Side-chain changes in a minibinder for a DUF2247 family protein

The site on this DUF2247 family protein from Clostridium is rich in acidic side chains, interspersed with aliphatic and aromatic ones. A binder must cover the nonpolar groups without stranding the neighboring charges away from water. All structures and outcomes here are computed, not measured.

Target sequence (possibly a single domain): MKYTLQLLKDNNLECNWNTLYVGRQLGLISHSVVTKFALEIVEYNEDFDNELILELAWDLEEAESDRILESLINQIYGSGINEESIEWDIEKRKWRYCVLSDICKRINDEQGIYEEVEEIFSLFKYPSDMNELFRNISDKHFYSTEKQEDIVNSMKKLISKFSEKELGELNTKN

Starting binder, a helical protein of 72 residues: MISLEEYRAELKEIIEALEAAGSTDPKIQNRLLLLKIVYKKSEKWDPGKHASVRKLALKVGLALIAQAIDNQ

Predicted complex (target, then binder):
Amino acid sequence: MKYTLQLLKDNNLECNWNTLYVGRQLGLISHSVVTKFALEIVEYNEDFDNELILELAWDLEEAESDRILESLINQIYGSGINEESIEWDIEKRKWRYCVLSDICKRINDEQGIYEEVEEIFSLFKYPSDMNELFRNISDKHFYSTEKQEDIVNSMKKLISKFSEKELGELNTKN
Amino acid sequence: MISLEEYRAELKEIIEALEAAGSTDPKIQNRLLLLKIVYKKSEKWDPGKHASVRKLALKVGLALIAQAIDNQ
Repeated sequence: MKYTLQLLKDNNLECNWNTLYVGRQLGLISHSVVTKFALEIVEYNEDFDNELILELAWDLEEAESDRILESLINQIYGSGINEESIEWDIEKRKWRYCVLSDICKRINDEQGIYEEVEEIFSLFKYPSDMNELFRNISDKHFYSTEKQEDIVNSMKKLISKFSEKELGELNTKN
Repeated sequence: MISLEEYRAELKEIIEALEAAGSTDPKIQNRLLLLKIVYKKSEKWDPGKHASVRKLALKVGLALIAQAIDNQ
């Protein structure tokens, strides 16, 4: 599943180089999204003076784009990020919020919601803070005797509760 | 070290050569547009700055000419 930066904009979340890097590492965006972001800087930044940003704007192949993005992050921020970094956690949670919100908007069947939540759980490497959400979604999917519409509404309510908490925590840490 | 004036003259020649080649390949056209943007921005550059960007722009611009000719 591939997204664009519009997903972040639709959710009023800002994009920076760490946002792009985490989105690339999680497989959420193609490298062409990074190229477009770099091109906008080259085109609209009056003080543009960074060769790595120009390289990213050049429409590189995927592996080369990822290497240049990593180098740029080291240059701008003084160090890279990894899964242990607070910056990684912030950007990961921004992406997770956006993707879960998209599921609630787009999907209206029980099987589809379960499959997408399971995919998201896997994509984010089975984060422990999603264990309760995934367990509750699974319980509704496999064991509920309610009507389909009631199950879907319950699943969306569970996702929304998780997402509200996540957004609240993101706003206090910024 | 190449001066800002020498850089701009070289990049202008590269852009003119690319336009003369007349490629219809969208990838070549997008890259040509990027070189034109950088060329226009260099009008306001401090002569002592942008050395790495100047060097890269000339390098990739020359490589793009080779691509445009080979595609004819």

Each design is compared with the template, the best binder up to that point. Changes always concern binder residues.

1. Helix 2 receives tyrosine in place of Arg31, which hydrogen-bonds to the backbone of target Trp58 and Asp59, and leucine in place of Ile37, which contacts target Val42 and Glu43. When these changes are modeled, the complex is strongly destabilized. The binder shifts, and although Leu37 keeps the same partners, Tyr31 loses the hydrogen bonds, a possible cause.

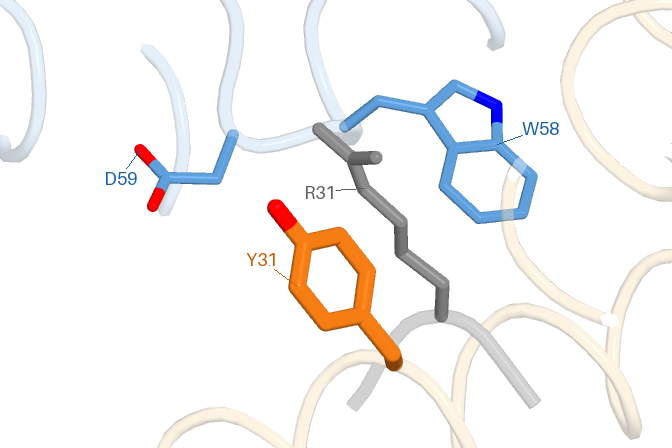
Tyrosine in place of Arg31 near target Trp58 and Asp59, with the old side chain gray, the new one orange and target residues blue. These views use one predicted model apiece and draw its polar contacts as dashes; the text follows the consensus of the predictions, so the two can differ.

2. Helix 3 carries isoleucine in place of Val53, which rests against the target from Phe48 to Glu51. By the model's reckoning, this variant is a much weaker binder than the template. Ile53 loses only the Glu51 contact, which hardly explains so large an effect.

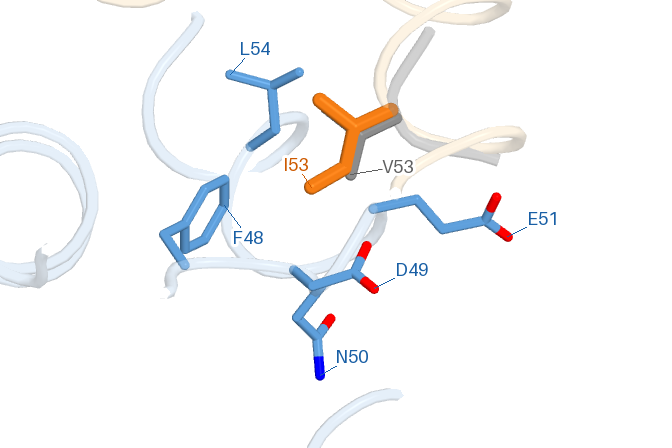
Isoleucine in place of Val53, with target Phe48 to Glu51 and Leu54.

3. This design combines methionine in place of Arg31, phenylalanine in place of Val53 and serine in place of Leu56. The first two touch the partners described above, while Leu56, in helix 3, covers target Glu51, Leu54 and Glu55. The combination is predicted to be highly detrimental to binding. Met31 lacks the backbone hydrogen bonds, Phe53 moves toward target Leu54 and Trp58, and Ser56 only grazes Glu55. Any of these could contribute.

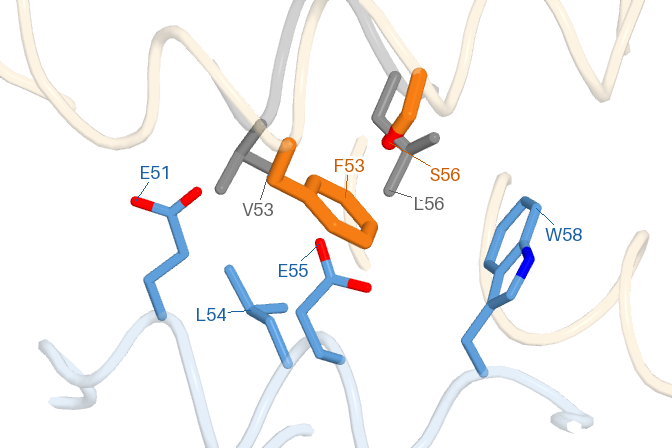
Phenylalanine in place of Val53 and serine in place of Leu56 near target Glu51, Leu54, Glu55 and Trp58, with the old binder laid onto the new pose.

4. The changes are phenylalanine in place of His50, a loop residue hydrogen-bonded to target Phe48 and Asp49, and proline in place of Ser52, which hydrogen-bonds from helix 3 to target Glu51. The binder bearing both is expected to engage the target far less tightly. Phe50 finds no lasting partner and Pro52 scarcely reaches Glu51, suggesting that this edge needs polar groups.

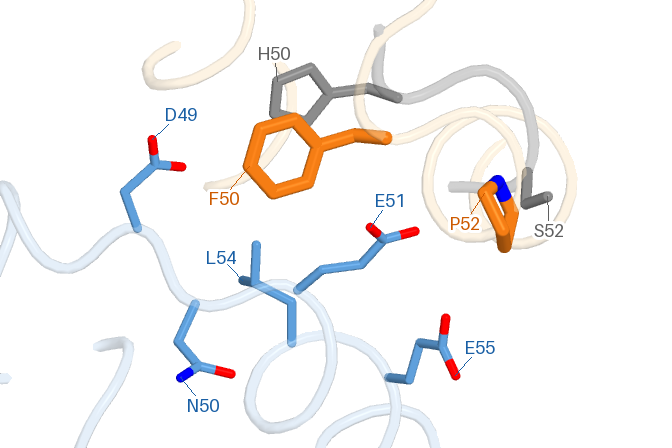
Phenylalanine in place of His50 and proline in place of Ser52 near target Asp49 to Glu51, with the old binder laid onto the new pose.

5. Methionine in place of Arg31, the partner of target Trp58 and Asp59, is now tested alone. The change decreases predicted affinity. Met31 touches both residues but cannot donate side-chain hydrogen bonds, so nonpolar contact seems an inadequate substitute.

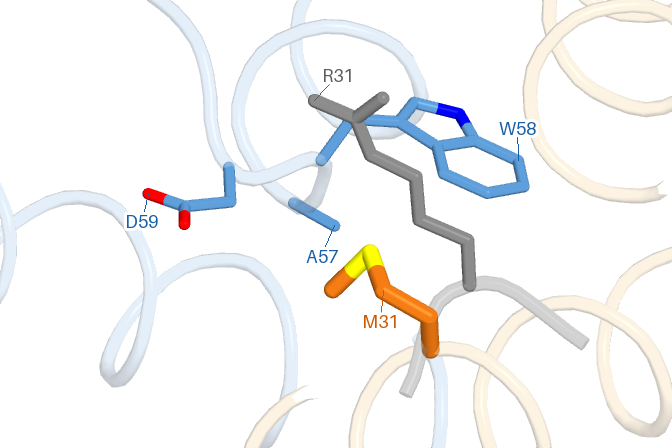
Methionine in place of Arg31, with target Ala57, Trp58 and Asp59.

6. The binder takes arginine in place of Ile37, beside target Val42 and Glu43, and arginine in place of Lys49, a loop residue that brushes target Asp49. As a result, computed affinity falls sharply. The model cannot place the binder reliably, so the cause remains unclear.

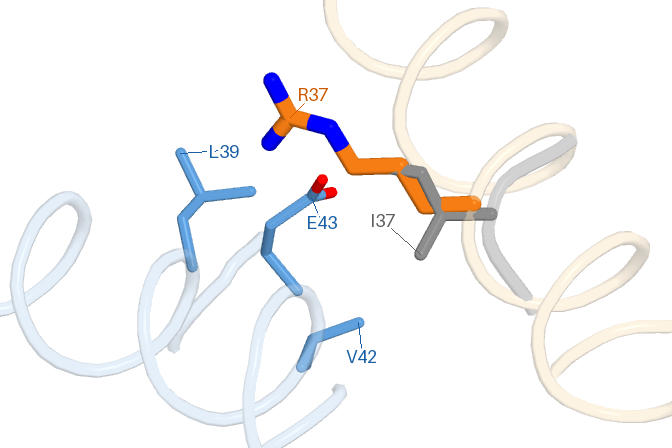
Arginine in place of Ile37, with target Leu39, Val42 and Glu43.

7. Lysine in place of Leu34 accompanies tyrosine in place of Val53. Leu34, in helix 2, contacts target Val42, Leu54, Ala57 and Trp58, while Val53 meets the Phe48 loop. In the model, the complex is greatly destabilized. No dependable pose emerges, though a charge on the nonpolar patch and a bulky ring at the loop are both plausible liabilities.

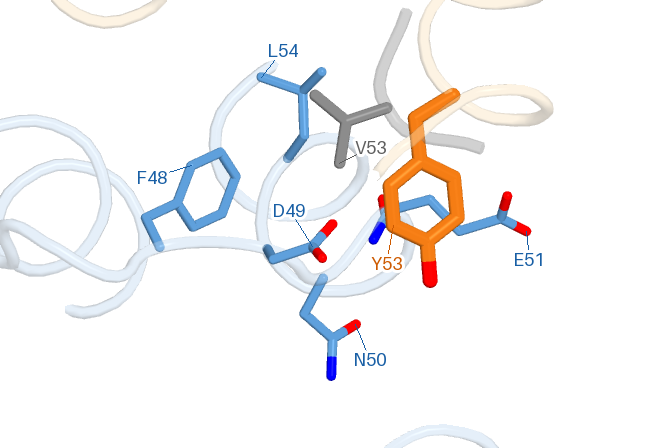
Tyrosine in place of Val53 near target Phe48 to Glu51, with the variant laid onto the earlier design's pose.

8. This design has tryptophan in place of both Arg31 and Val60, which touch target Trp58 from helices 2 and 3, respectively. The model rates it a far weaker binder. Both rings reach Trp58, but apparently do not make up for the arginine's lost hydrogen bonds.

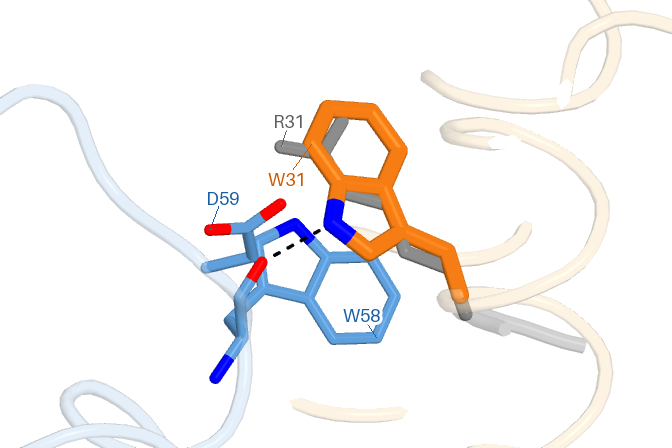
Tryptophan in place of Arg31, with target Trp58 and Asp59.

9. The changes are arginine in place of Lys41, which hydrogen-bonds from helix 2 to the backbone of target Glu43 and Asn45, and lysine in place of Val60, beside target Trp58. The pair is predicted to benefit binding, and this design becomes the template. Arg41 makes only glancing contact, but Lys60 keeps Trp58 and forms a salt bridge with target Glu55, while binder Lys27 pairs with target Asp59. Better charge matching is a likely reason, although neither change is isolated.

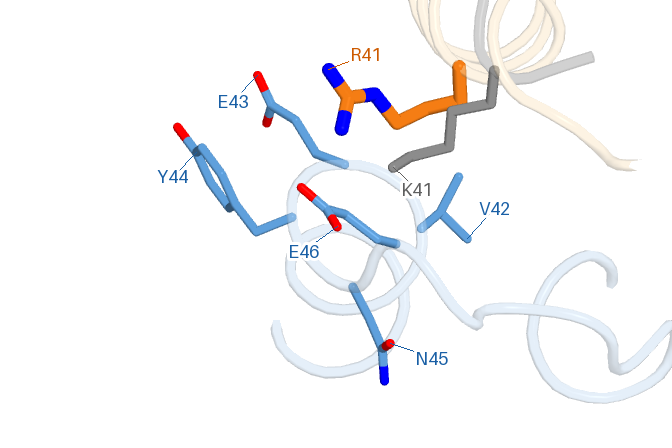
Arginine in place of Lys41, with target Val42 to Glu46.

10. The new template receives phenylalanine in place of Leu34, on the target's nonpolar patch around Leu54 and Trp58. This binder is modeled to engage the target much less tightly. Phe34 trades target Val42 for Leu39 and keeps its other partners, so the ring may simply be too bulky here.

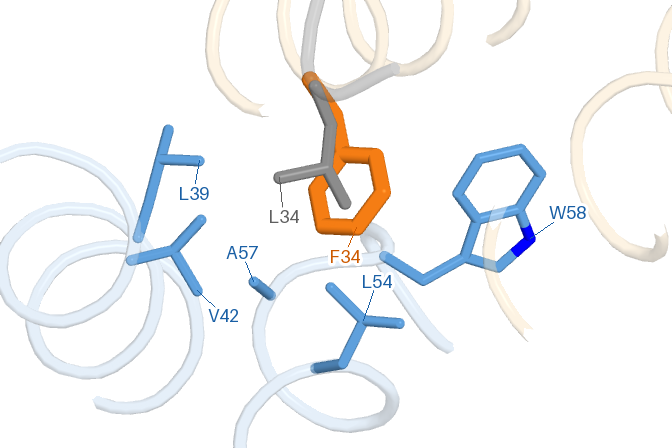
Phenylalanine in place of Leu34, with target Leu39, Val42, Leu54, Ala57 and Trp58.

11. The single change is glutamine in place of Lys60, the partner of target Glu55 and Trp58. It greatly decreases predicted affinity. Gln60 hydrogen-bonds to the backbone of target Asp59, but the salt bridge disappears, the pose shifts, and binder Lys27 and Arg31 lose hydrogen bonds. The positive charge probably helps hold the binder in position.

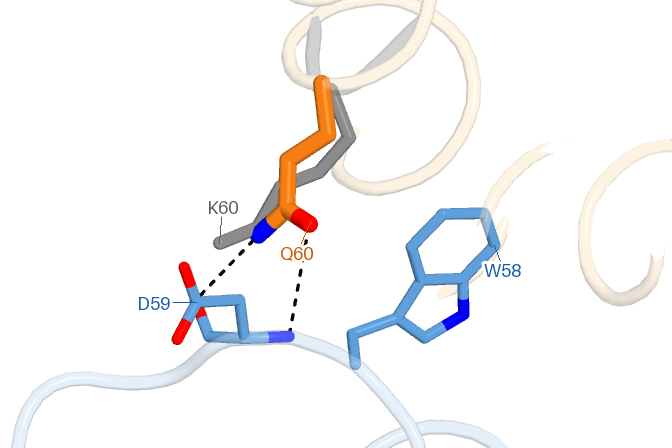
Glutamine in place of Lys60 near target Trp58 and Asp59, with the old binder laid onto the new pose.

12. This design has alanine in place of Leu35, asparagine in place of Val53 and phenylalanine in place of Lys60. Leu35 contacts target Trp58 from helix 2, Val53 meets the Phe48 loop, and Lys60 pairs with Glu55. With these changes, expected affinity drops steeply. The binder shifts, Ala35 hardly reaches Trp58, Asn53 leaves the loop to hydrogen-bond with Trp58, and Phe60 forfeits the salt bridge. Their separate costs are unknown.

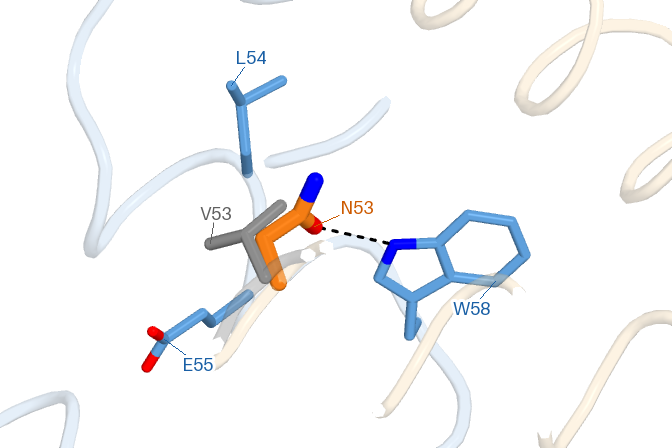
Asparagine in place of Val53 near target Leu54, Glu55 and Trp58, with the old binder laid onto the new pose.

13. Helix 2 carries arginine in place of Lys40, which has no persistent target contact. When this change is modeled, the complex is stabilized, and the design becomes the template. Arg40 forms a salt bridge with target Glu43, perhaps through its longer reach, and neighboring Arg41 gains hydrogen bonds to the backbone of target Val42 and Asn45.

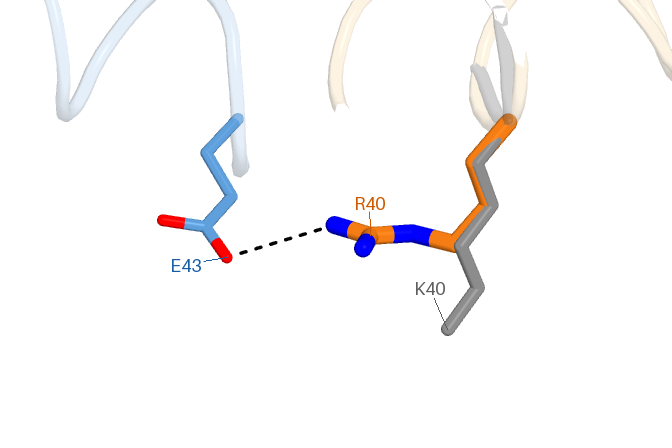
Arginine in place of Lys40, with target Glu43.

14. The changes are isoleucine in place of Leu18, valine in place of Leu34 and threonine in place of Ala57. Leu18, in helix 1, lies off the interface, Leu34 covers the nonpolar patch, and Ala57, in helix 3, skims target Leu54. By the model's reckoning, the variant is a stronger binder, and it becomes the template. Ile18 stays off the interface, Val34 retains only target Trp58, and Thr57 settles against Leu54. Redistributing bulk between the helices may improve the fit, but no single change can be credited.

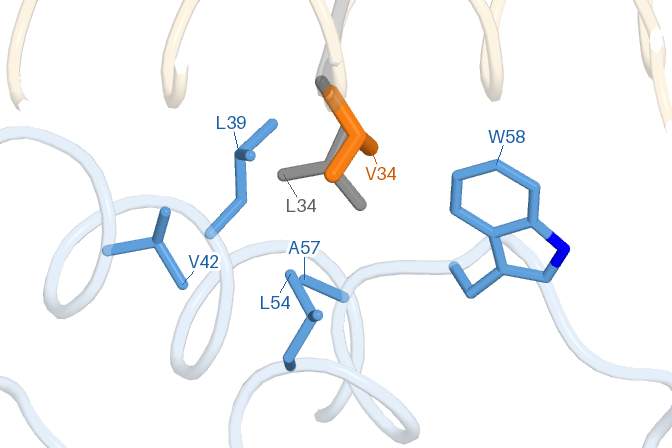
Valine in place of Leu34, with target Leu39, Val42, Leu54, Ala57 and Trp58.

15. The binder takes lysine in place of Val34, which contacts target Trp58. The change is predicted to be highly detrimental. Lys34 reaches target Leu39 and hydrogen-bonds to the backbone of Ala57, but binder Lys27 and Asn30 lose their bonds to target Asp59. A long, charged side chain probably suits this nonpolar patch poorly.

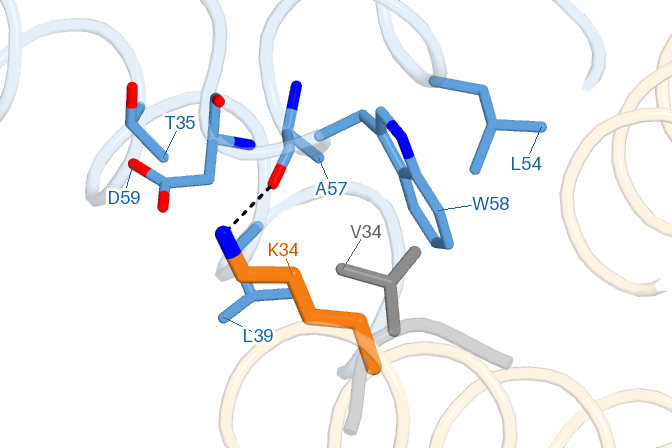
Lysine in place of Val34, with target Leu39, Leu54, Ala57, Trp58 and Asp59.

Design 14 is the best overall, with a confidently modeled interface and far stronger predicted binding than the start. It carries Ile18, Val34, Arg40, Arg41, Thr57 and Lys60.

Final binder: MISLEEYRAELKEIIEAIEAAGSTDPKIQNRLLVLKIVYRRSEKWDPGKHASVRKLTLKKGLALIAQAIDNQ

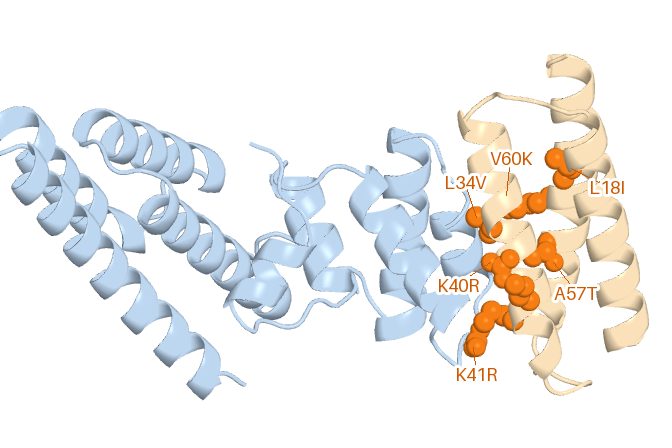
The final complex, with the target pale blue, the binder pale orange and side chains that differ from the start as orange spheres.

The predictions favor a compact nonpolar core bordered by positive and polar groups. Target Trp58 is the center, covered by binder Val34, Leu35 and Leu64, while Leu56 and Thr57 meet target Leu54 and Ile37 meets Val42. Around this core, the models favor arginine at binder position 31 for the backbone of target Trp58 and Asp59, and lysine at 60 for Glu55. Binder Lys27 and Asn30 engage target Asp59, and Arg41 binds the backbone near Glu43. Arginine at 40 is also favored, though its salt bridge is not evident in the final model. Binder His50 and Val53 are best retained against the Phe48 loop. The predictions argue against bulk or charge at position 34, a larger side chain at 53, and uncharged replacements at 31 or 60.